Client: The target is a ubiquitin-conjugating E2 enzyme: MSTPARKRLMRDFKRLQQDPPAGISGAPQDNNIMFWNAVIFGPDDTPWDGGTFKLTLQFMEDYPNKPPTVRFVSRMFHPNIYADGSICLDILQNQWSPIYDVAAILTSIQSLLCDPNPNSPANSEAARMFSENKREYNRRVREIVEQSWTAD

The starting minibinder is: EEEEEEEETAAGQFQRFLKIIRRAFRKILGSPSRPLARELARKFERAFDEFKQEDSASGQIDSFVRIMKLLNRWKFRARREKEEREEEEEEEE

Predicted structure:
Amino acid sequence: MSTPARKRLMRDFKRLQQDPPAGISGAPQDNNIMFWNAVIFGPDDTPWDGGTFKLTLQFMEDYPNKPPTVRFVSRMFHPNIYADGSICLDILQNQWSPIYDVAAILTSIQSLLCDPNPNSPANSEAARMFSENKREYNRRVREIVEQSWTAD
Amino acid sequence: EEEEEEEETAAGQFQRFLKIIRRAFRKILGSPSRPLARELARKFERAFDEFKQEDSASGQIDSFVRIMKLLNRWKFRARREKEEREEEEEEEE
Repeated sequence: MSTPARKRLMRDFKRLQQDPPAGISGAPQDNNIMFWNAVIFGPDDTPWDGGTFKLTLQFMEDYPNKPPTVRFVSRMFHPNIYADGSICLDILQNQWSPIYDVAAILTSIQSLLCDPNPNSPANSEAARMFSENKREYNRRVREIVEQSWTAD
Repeated sequence: EEEEEEEETAAGQFQRFLKIIRRAFRKILGSPSRPLARELARKFERAFDEFKQEDSASGQIDSFVRIMKLLNRWKFRARREKEEREEEEEEEE
């Protein structure tokens, strides 16, 4: 029997396929519409260019009233991304709105890559480097981009 | 009904991924040293064969990501090799 959350996620998936944001893809795992794989590509002309970052999204039956749990599977180095891949982003926490769909979530995360939020530090080394030594920060980001190509 | 919608959406996703892969591959044409290019081309063909056989949306994501990782790795190596040649030419001056 289909639940409201499952029906909403099917609409989100259809919308994502019909009008995909650039550099973003996502789909439910087989036989589990509540658990998704996604990929975010680093934007061109940024230090993230070529980065191929895999994420998972775990939904609960209270979606869209509550946000999913979103984690990077790929190793990341970013002021707002924890070492375990968790993401410090207000729309995934206390600023969630049921209006946000999967495309909006992934687009917001992609935007976060190039526009870190100083008010939500999750990685103090990355946050400090971003503000105090941008050249070294960009070098570390390039290392992460290269790692994204070799991790399975 | 939900399975039928997933199948229709997966077919659209397949075509979209195919387009992205083709575009990325064309940007790599004229790639670097012969040994690296051959090994990468073999890996690409195997990954692409797996992609063509994927019926599910999730399986398509997984195989698409594997292909794009290979293509991005190839793109980066070609860029580094070009930069190394340009540096060697400058030093000979």

Where do they meet?

Consultant: The site runs from a target helix bearing M10, F13 and Q17, across strands bearing V39, F41 and T52, to the D49 loop and the region around W149. Binder helices 1 and 3 cover it. All structures and outcomes here are computed predictions, not assay results.

Client: The first trial makes K to F at position 69, N to F at position 72 and F to L at position 76. All three originals touch target W149; binder K69 hydrogen-bonds to target A151, and binder N72 to target G50 and T52. Is this an upgrade?

Consultant: No, it's a large predicted downgrade, so the baseline, the best design so far, stays. No reliable bound arrangement emerges. Losing polar side chains may matter, but no single edit can be blamed.

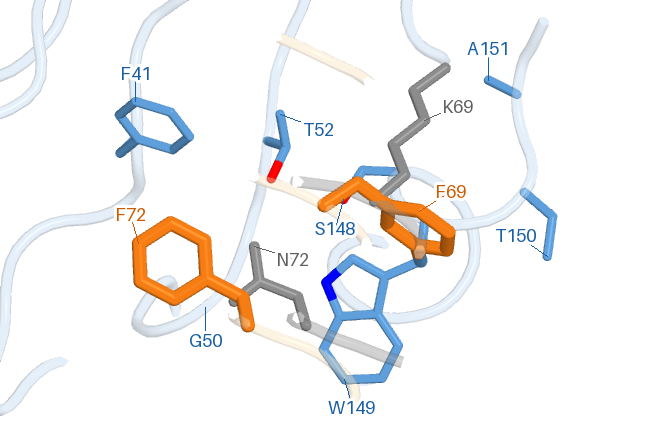
K to F at position 69 and N to F at position 72 near target T52 and W149, with old side chains gray, new ones orange and target residues blue. Only one of the repeated predictions is pictured each time, with dashes for its possible hydrogen bonds; the discussion ignores those that don't recur across predictions.

Client: Binder F64 rests against target F41. Does F to Y at position 64 hold the target more firmly?

Consultant: No, about as firmly, in the prediction. Tyrosine keeps that contact, and its hydroxyl seems to add nothing.

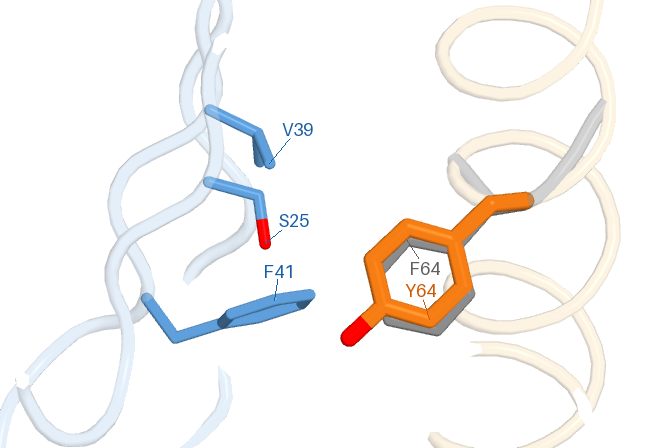
F to Y at position 64 near target F41.

Client: Next come S to Q at position 58 and N to T at position 72. The serine touches target Q29 and hydrogen-bonds to target N37; the asparagine bonds to target G50 and T52. Does the pair favour binding?

Consultant: It strongly disfavours predicted binding. The binder's placement becomes uncertain. Either edit might disrupt a close polar fit.

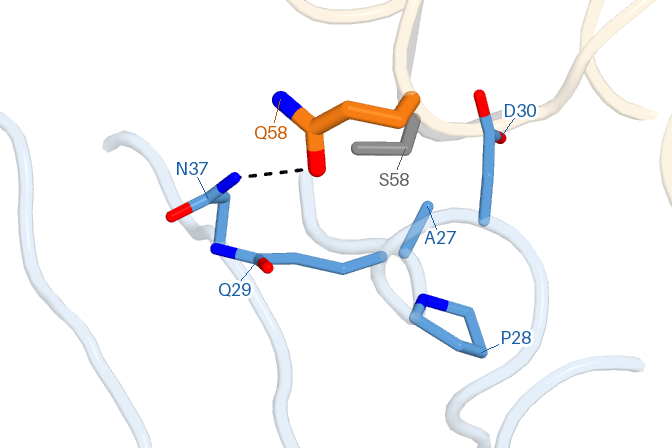
S to Q at position 58 near target Q29 and N37.

Client: Binder T9 lies against target F13 and Q17. Is T to L at position 9 harmful or helpful?

Consultant: Very helpful, the predictions suggest, and it joins the baseline. Leucine keeps both contacts and reaches target K14, probably covering this helix face better with its larger nonpolar side chain.

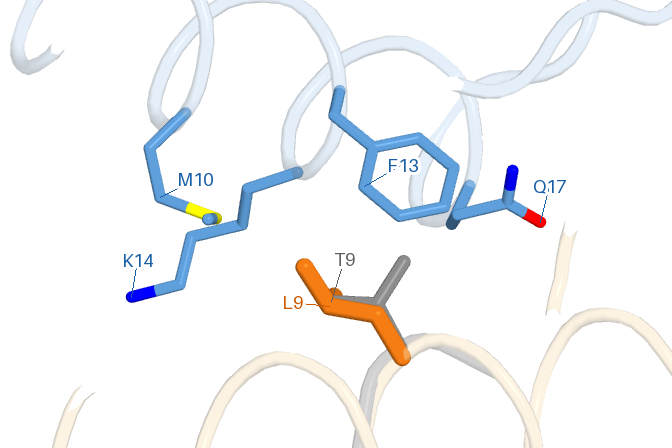
T to L at position 9 near target F13, K14 and Q17.

Client: Binder K69 meets target T52, W149 and A151, while binder K75 grazes target D49. What's the outcome of K to R at both positions 69 and 75?

Consultant: A predicted improvement, and both carry forward. Binder R69 hydrogen-bonds to the target's S148 backbone and forms a salt bridge with its D152; binder R75 pairs with target D49. Arginine's reach plausibly suits these acids, though neither edit is isolated.

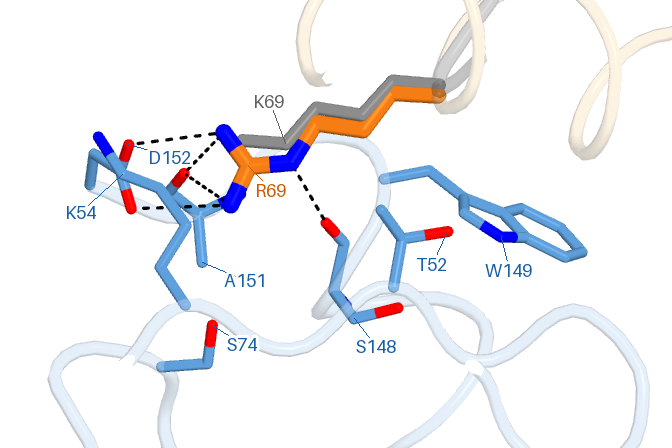
K to R at position 69 near target S148 and D152.

Client: Binder Q13 and S56 hydrogen-bond to target Q17 and D30, respectively. Are Q to M at position 13 and S to T at position 56 an upgrade?

Consultant: No, a predicted sideways move. Methionine lies against target F13, Q17 and A27, and threonine against target D30. Added packing may offset the lost hydrogen bonds.

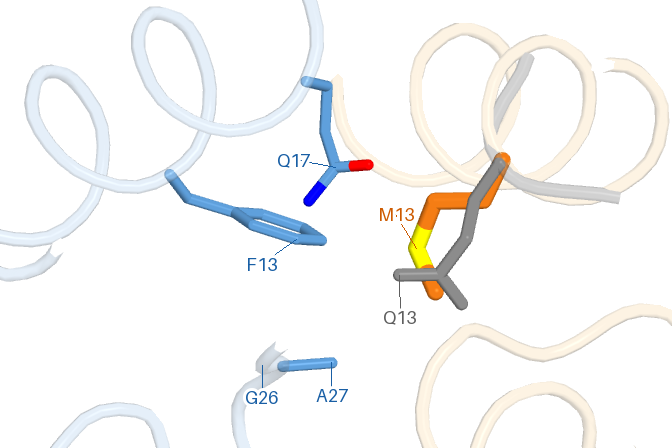
Q to M at position 13 near target F13, Q17 and A27.

Client: Binder R69 engages target T52, S148, W149 and D152. Does R to L at position 69 leave the target bound more firmly?

Consultant: No, far less firmly, as modelled. Leucine still touches target T52 and W149 but loses the salt bridge and backbone hydrogen bond, suggesting that packing alone is insufficient here.

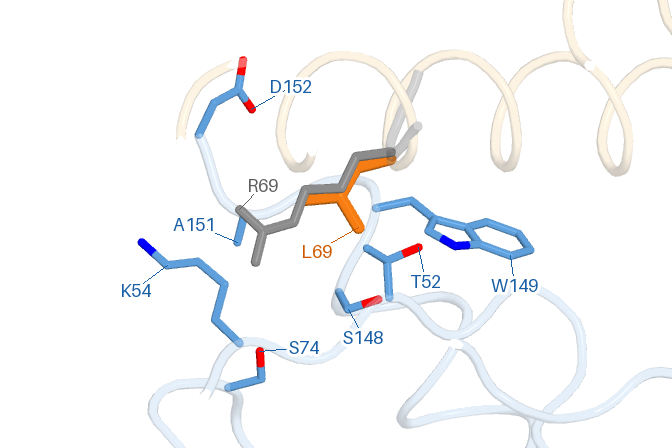
R to L at position 69 near target W149 and D152.

Client: Comment on Q to M at position 13 alone, replacing the glutamine bonded to target Q17.

Consultant: It neither favours nor disfavours predicted binding. Methionine settles against target F13 and Q17, apparently an even trade.

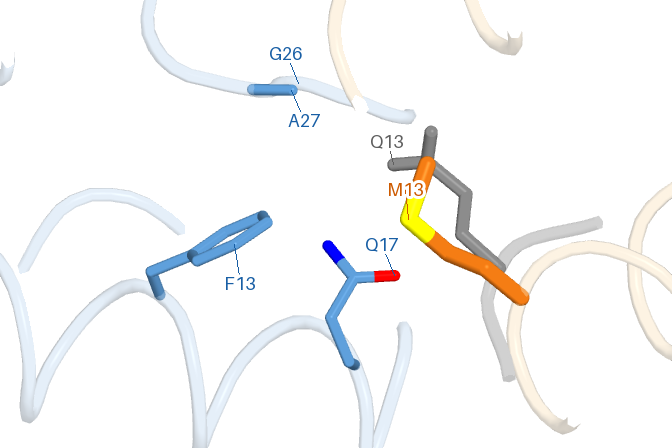
Q to M at position 13 near target F13 and Q17.

Client: Are Q to S at position 13 and R to V at position 73 harmful or helpful? The originals contact target Q17 and W149, respectively.

Consultant: Neither, by prediction. Serine keeps the hydrogen bond and valine the packing, so long side chains seem unnecessary at both positions.

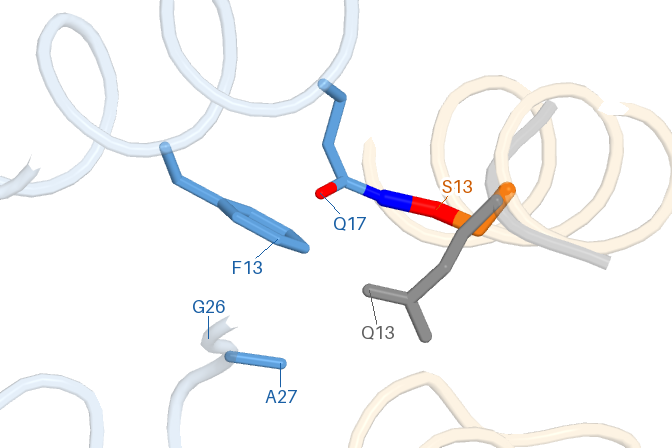
Q to S at position 13 near target Q17.

Client: Binder N72 hydrogen-bonds to the target's G50 backbone and T52, and touches its W149. What's the outcome of N to V at position 72?

Consultant: A reduction in predicted binding. Valine contacts target G50 and W149 but makes neither bond. A branched, nonpolar side chain may suit this partly polar spot poorly.

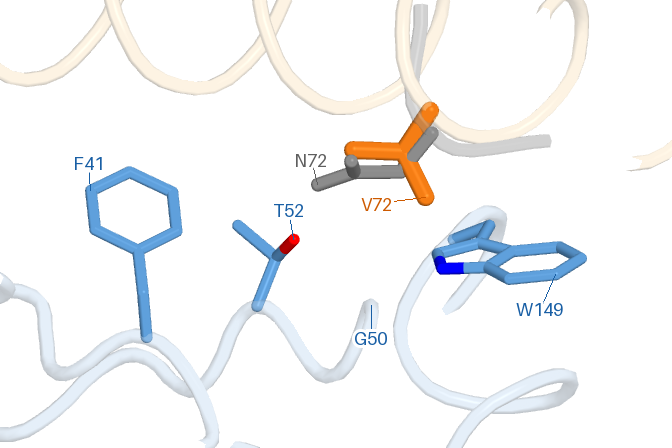
N to V at position 72 near target G50 and T52.

Client: Binder R16 hydrogen-bonds to target Q17 and leans on target P20. Is R to Q at position 16 an upgrade?

Consultant: No, it's computed as a sideways move. Glutamine keeps both partners, bonding to the backbone of target Q17, so the charge looks dispensable.

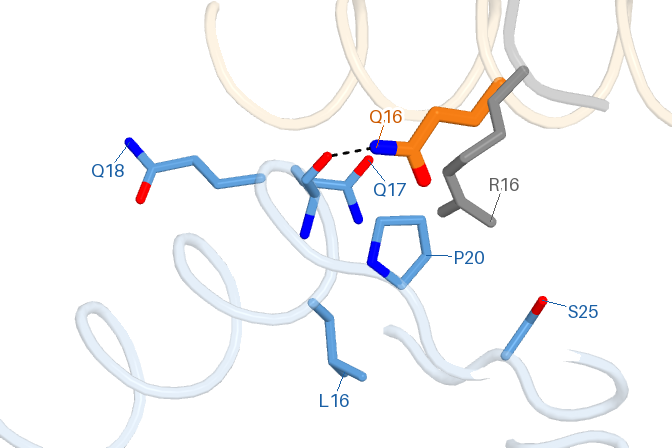
R to Q at position 16 near target Q17 and P20.

Client: Take E to A at position 6 with R to L at positions 69 and 75. The glutamate brushes target M10; the arginines pair with target D152 and D49. Is the target held more firmly?

Consultant: No, it's expected to be held far less firmly. There is no dependable complex to inspect. Removing both charges is a plausible cause, though the position 69 edit is already very costly alone.

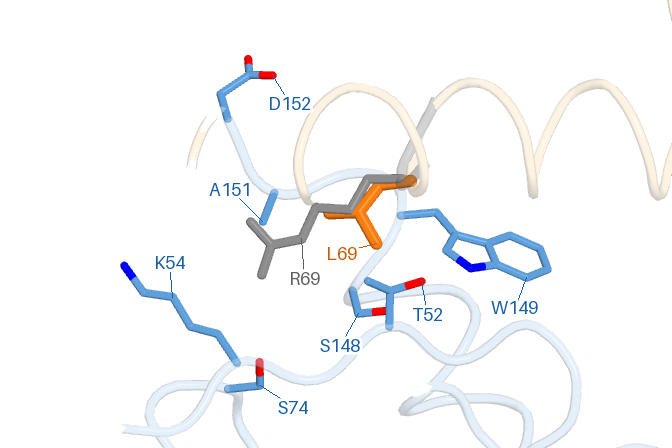
R to L at position 69 near target S148 and D152.

Client: Consider I to L at position 61, R to K at position 73 and R to L at position 77. Binder I61 covers target S25, G26 and A27, binder R73 touches target W149, and binder R77 has no lasting partner. Does this favour binding?

Consultant: It favours predicted binding, and all three enter the baseline. Binder L61 now covers target G26, A27 and N37, binder K73 retains target W149, and binder L77 still lacks a regular contact. Leucine may fit the strands better, but the credit can't be separated.

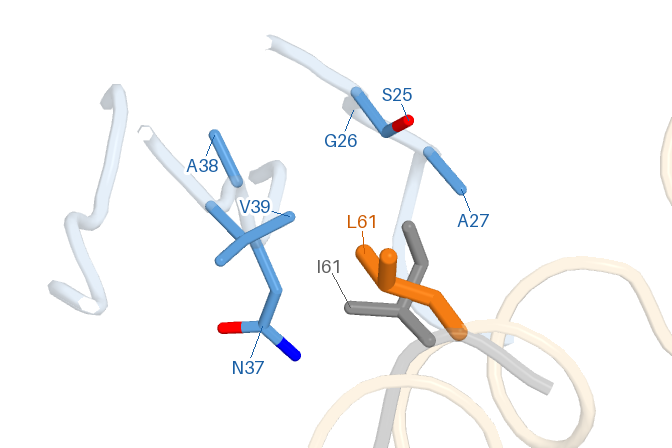
I to L at position 61 near target G26, A27 and N37.

Client: Binder E6 touches target M10, and binder Q13 now rests on target F13 and Q17. Are E to L at position 6 and Q to M at position 13 harmful or helpful?

Consultant: Neither, the predictions suggest. Leucine adds target F13 and methionine adds target A27. The contacts don't explain why no gain follows.

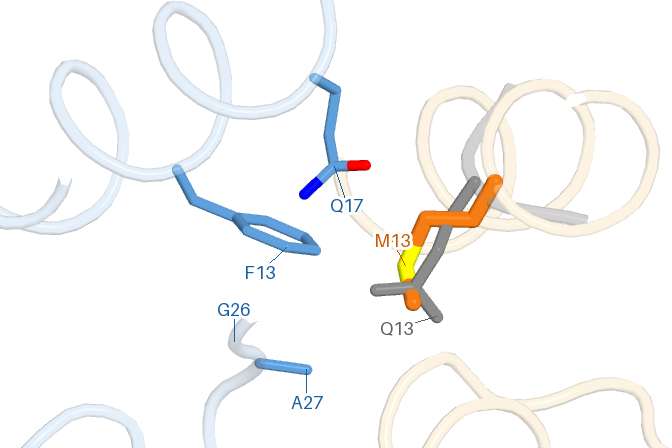
Q to M at position 13 near target F13 and A27.

Client: Binder S56 hydrogen-bonds to target D30, and binder D62 skims target N37. What comes of S to T at position 56 with D to M at position 62?

Consultant: No meaningful predicted shift. Threonine keeps the bond, and methionine meets target N37 and K54. Binder V65 and R69 lose contact with that lysine, perhaps cancelling any gain.

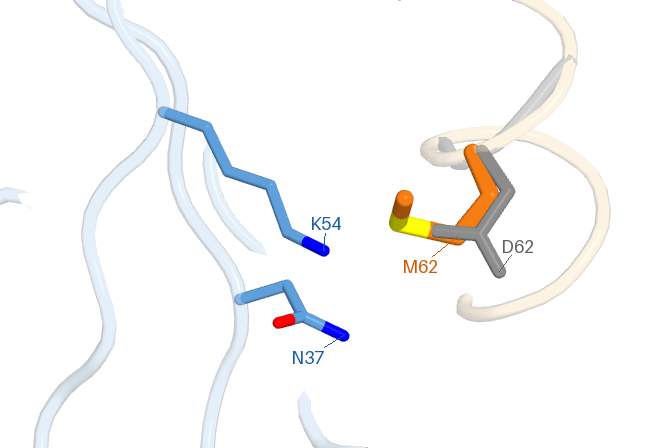
D to M at position 62 near target N37 and K54.

Client: Binder N72 touches target G50 and W149 and hydrogen-bonds to target T52. Is N to Q at position 72 an upgrade?

Consultant: No, a predicted sideways move. Glutamine keeps the packing without the bond. Valine's penalty may therefore reflect its shape or lack of polarity more than one missing bond.

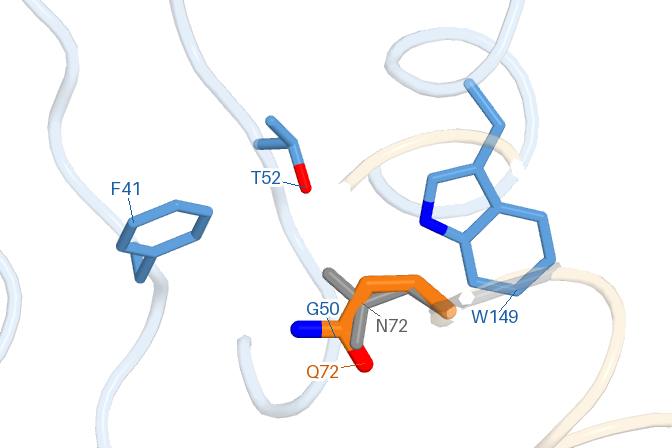
N to Q at position 72 near target G50, T52 and W149.

Client: Which design is best overall?

Consultant: The baseline carrying L9, L61, R69, K73, R75 and L77. It is predicted to bind far better than the start, with a confidently modelled interface: EEEEEEEELAAGQFQRFLKIIRRAFRKILGSPSRPLARELARKFERAFDEFKQEDSASGQLDSFVRIMRLLNKWRFLARREKEEREEEEEEEE

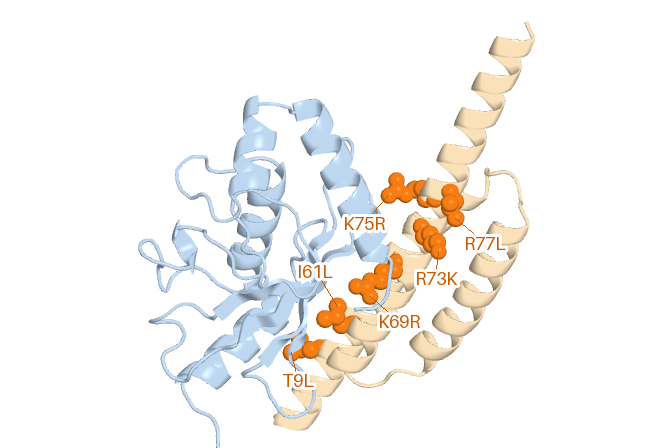
The final complex, with the target pale blue, the binder pale orange and side chains that differ from the start as orange spheres.

Client: What does this target want from a binder?

Consultant: The predictions most clearly favour leucine at position 9, against target F13 and K14, and a long positive side chain at 69, near target S148 and D152. Arginine at 75, facing target D49, and leucine at 61, over the strands, belong to improvements but aren't isolated. Position 72 does best with an amide, asparagine or glutamine. Binder F64, V65, M68 and F76 supply nonpolar cover for target V39, F41 and W149, while positions 13, 16, 56 and 73 tolerate the alternatives tried.

The predictions argue against leucine at 69 and valine at 72, and against assuming that extra nonpolar contact always strengthens binding.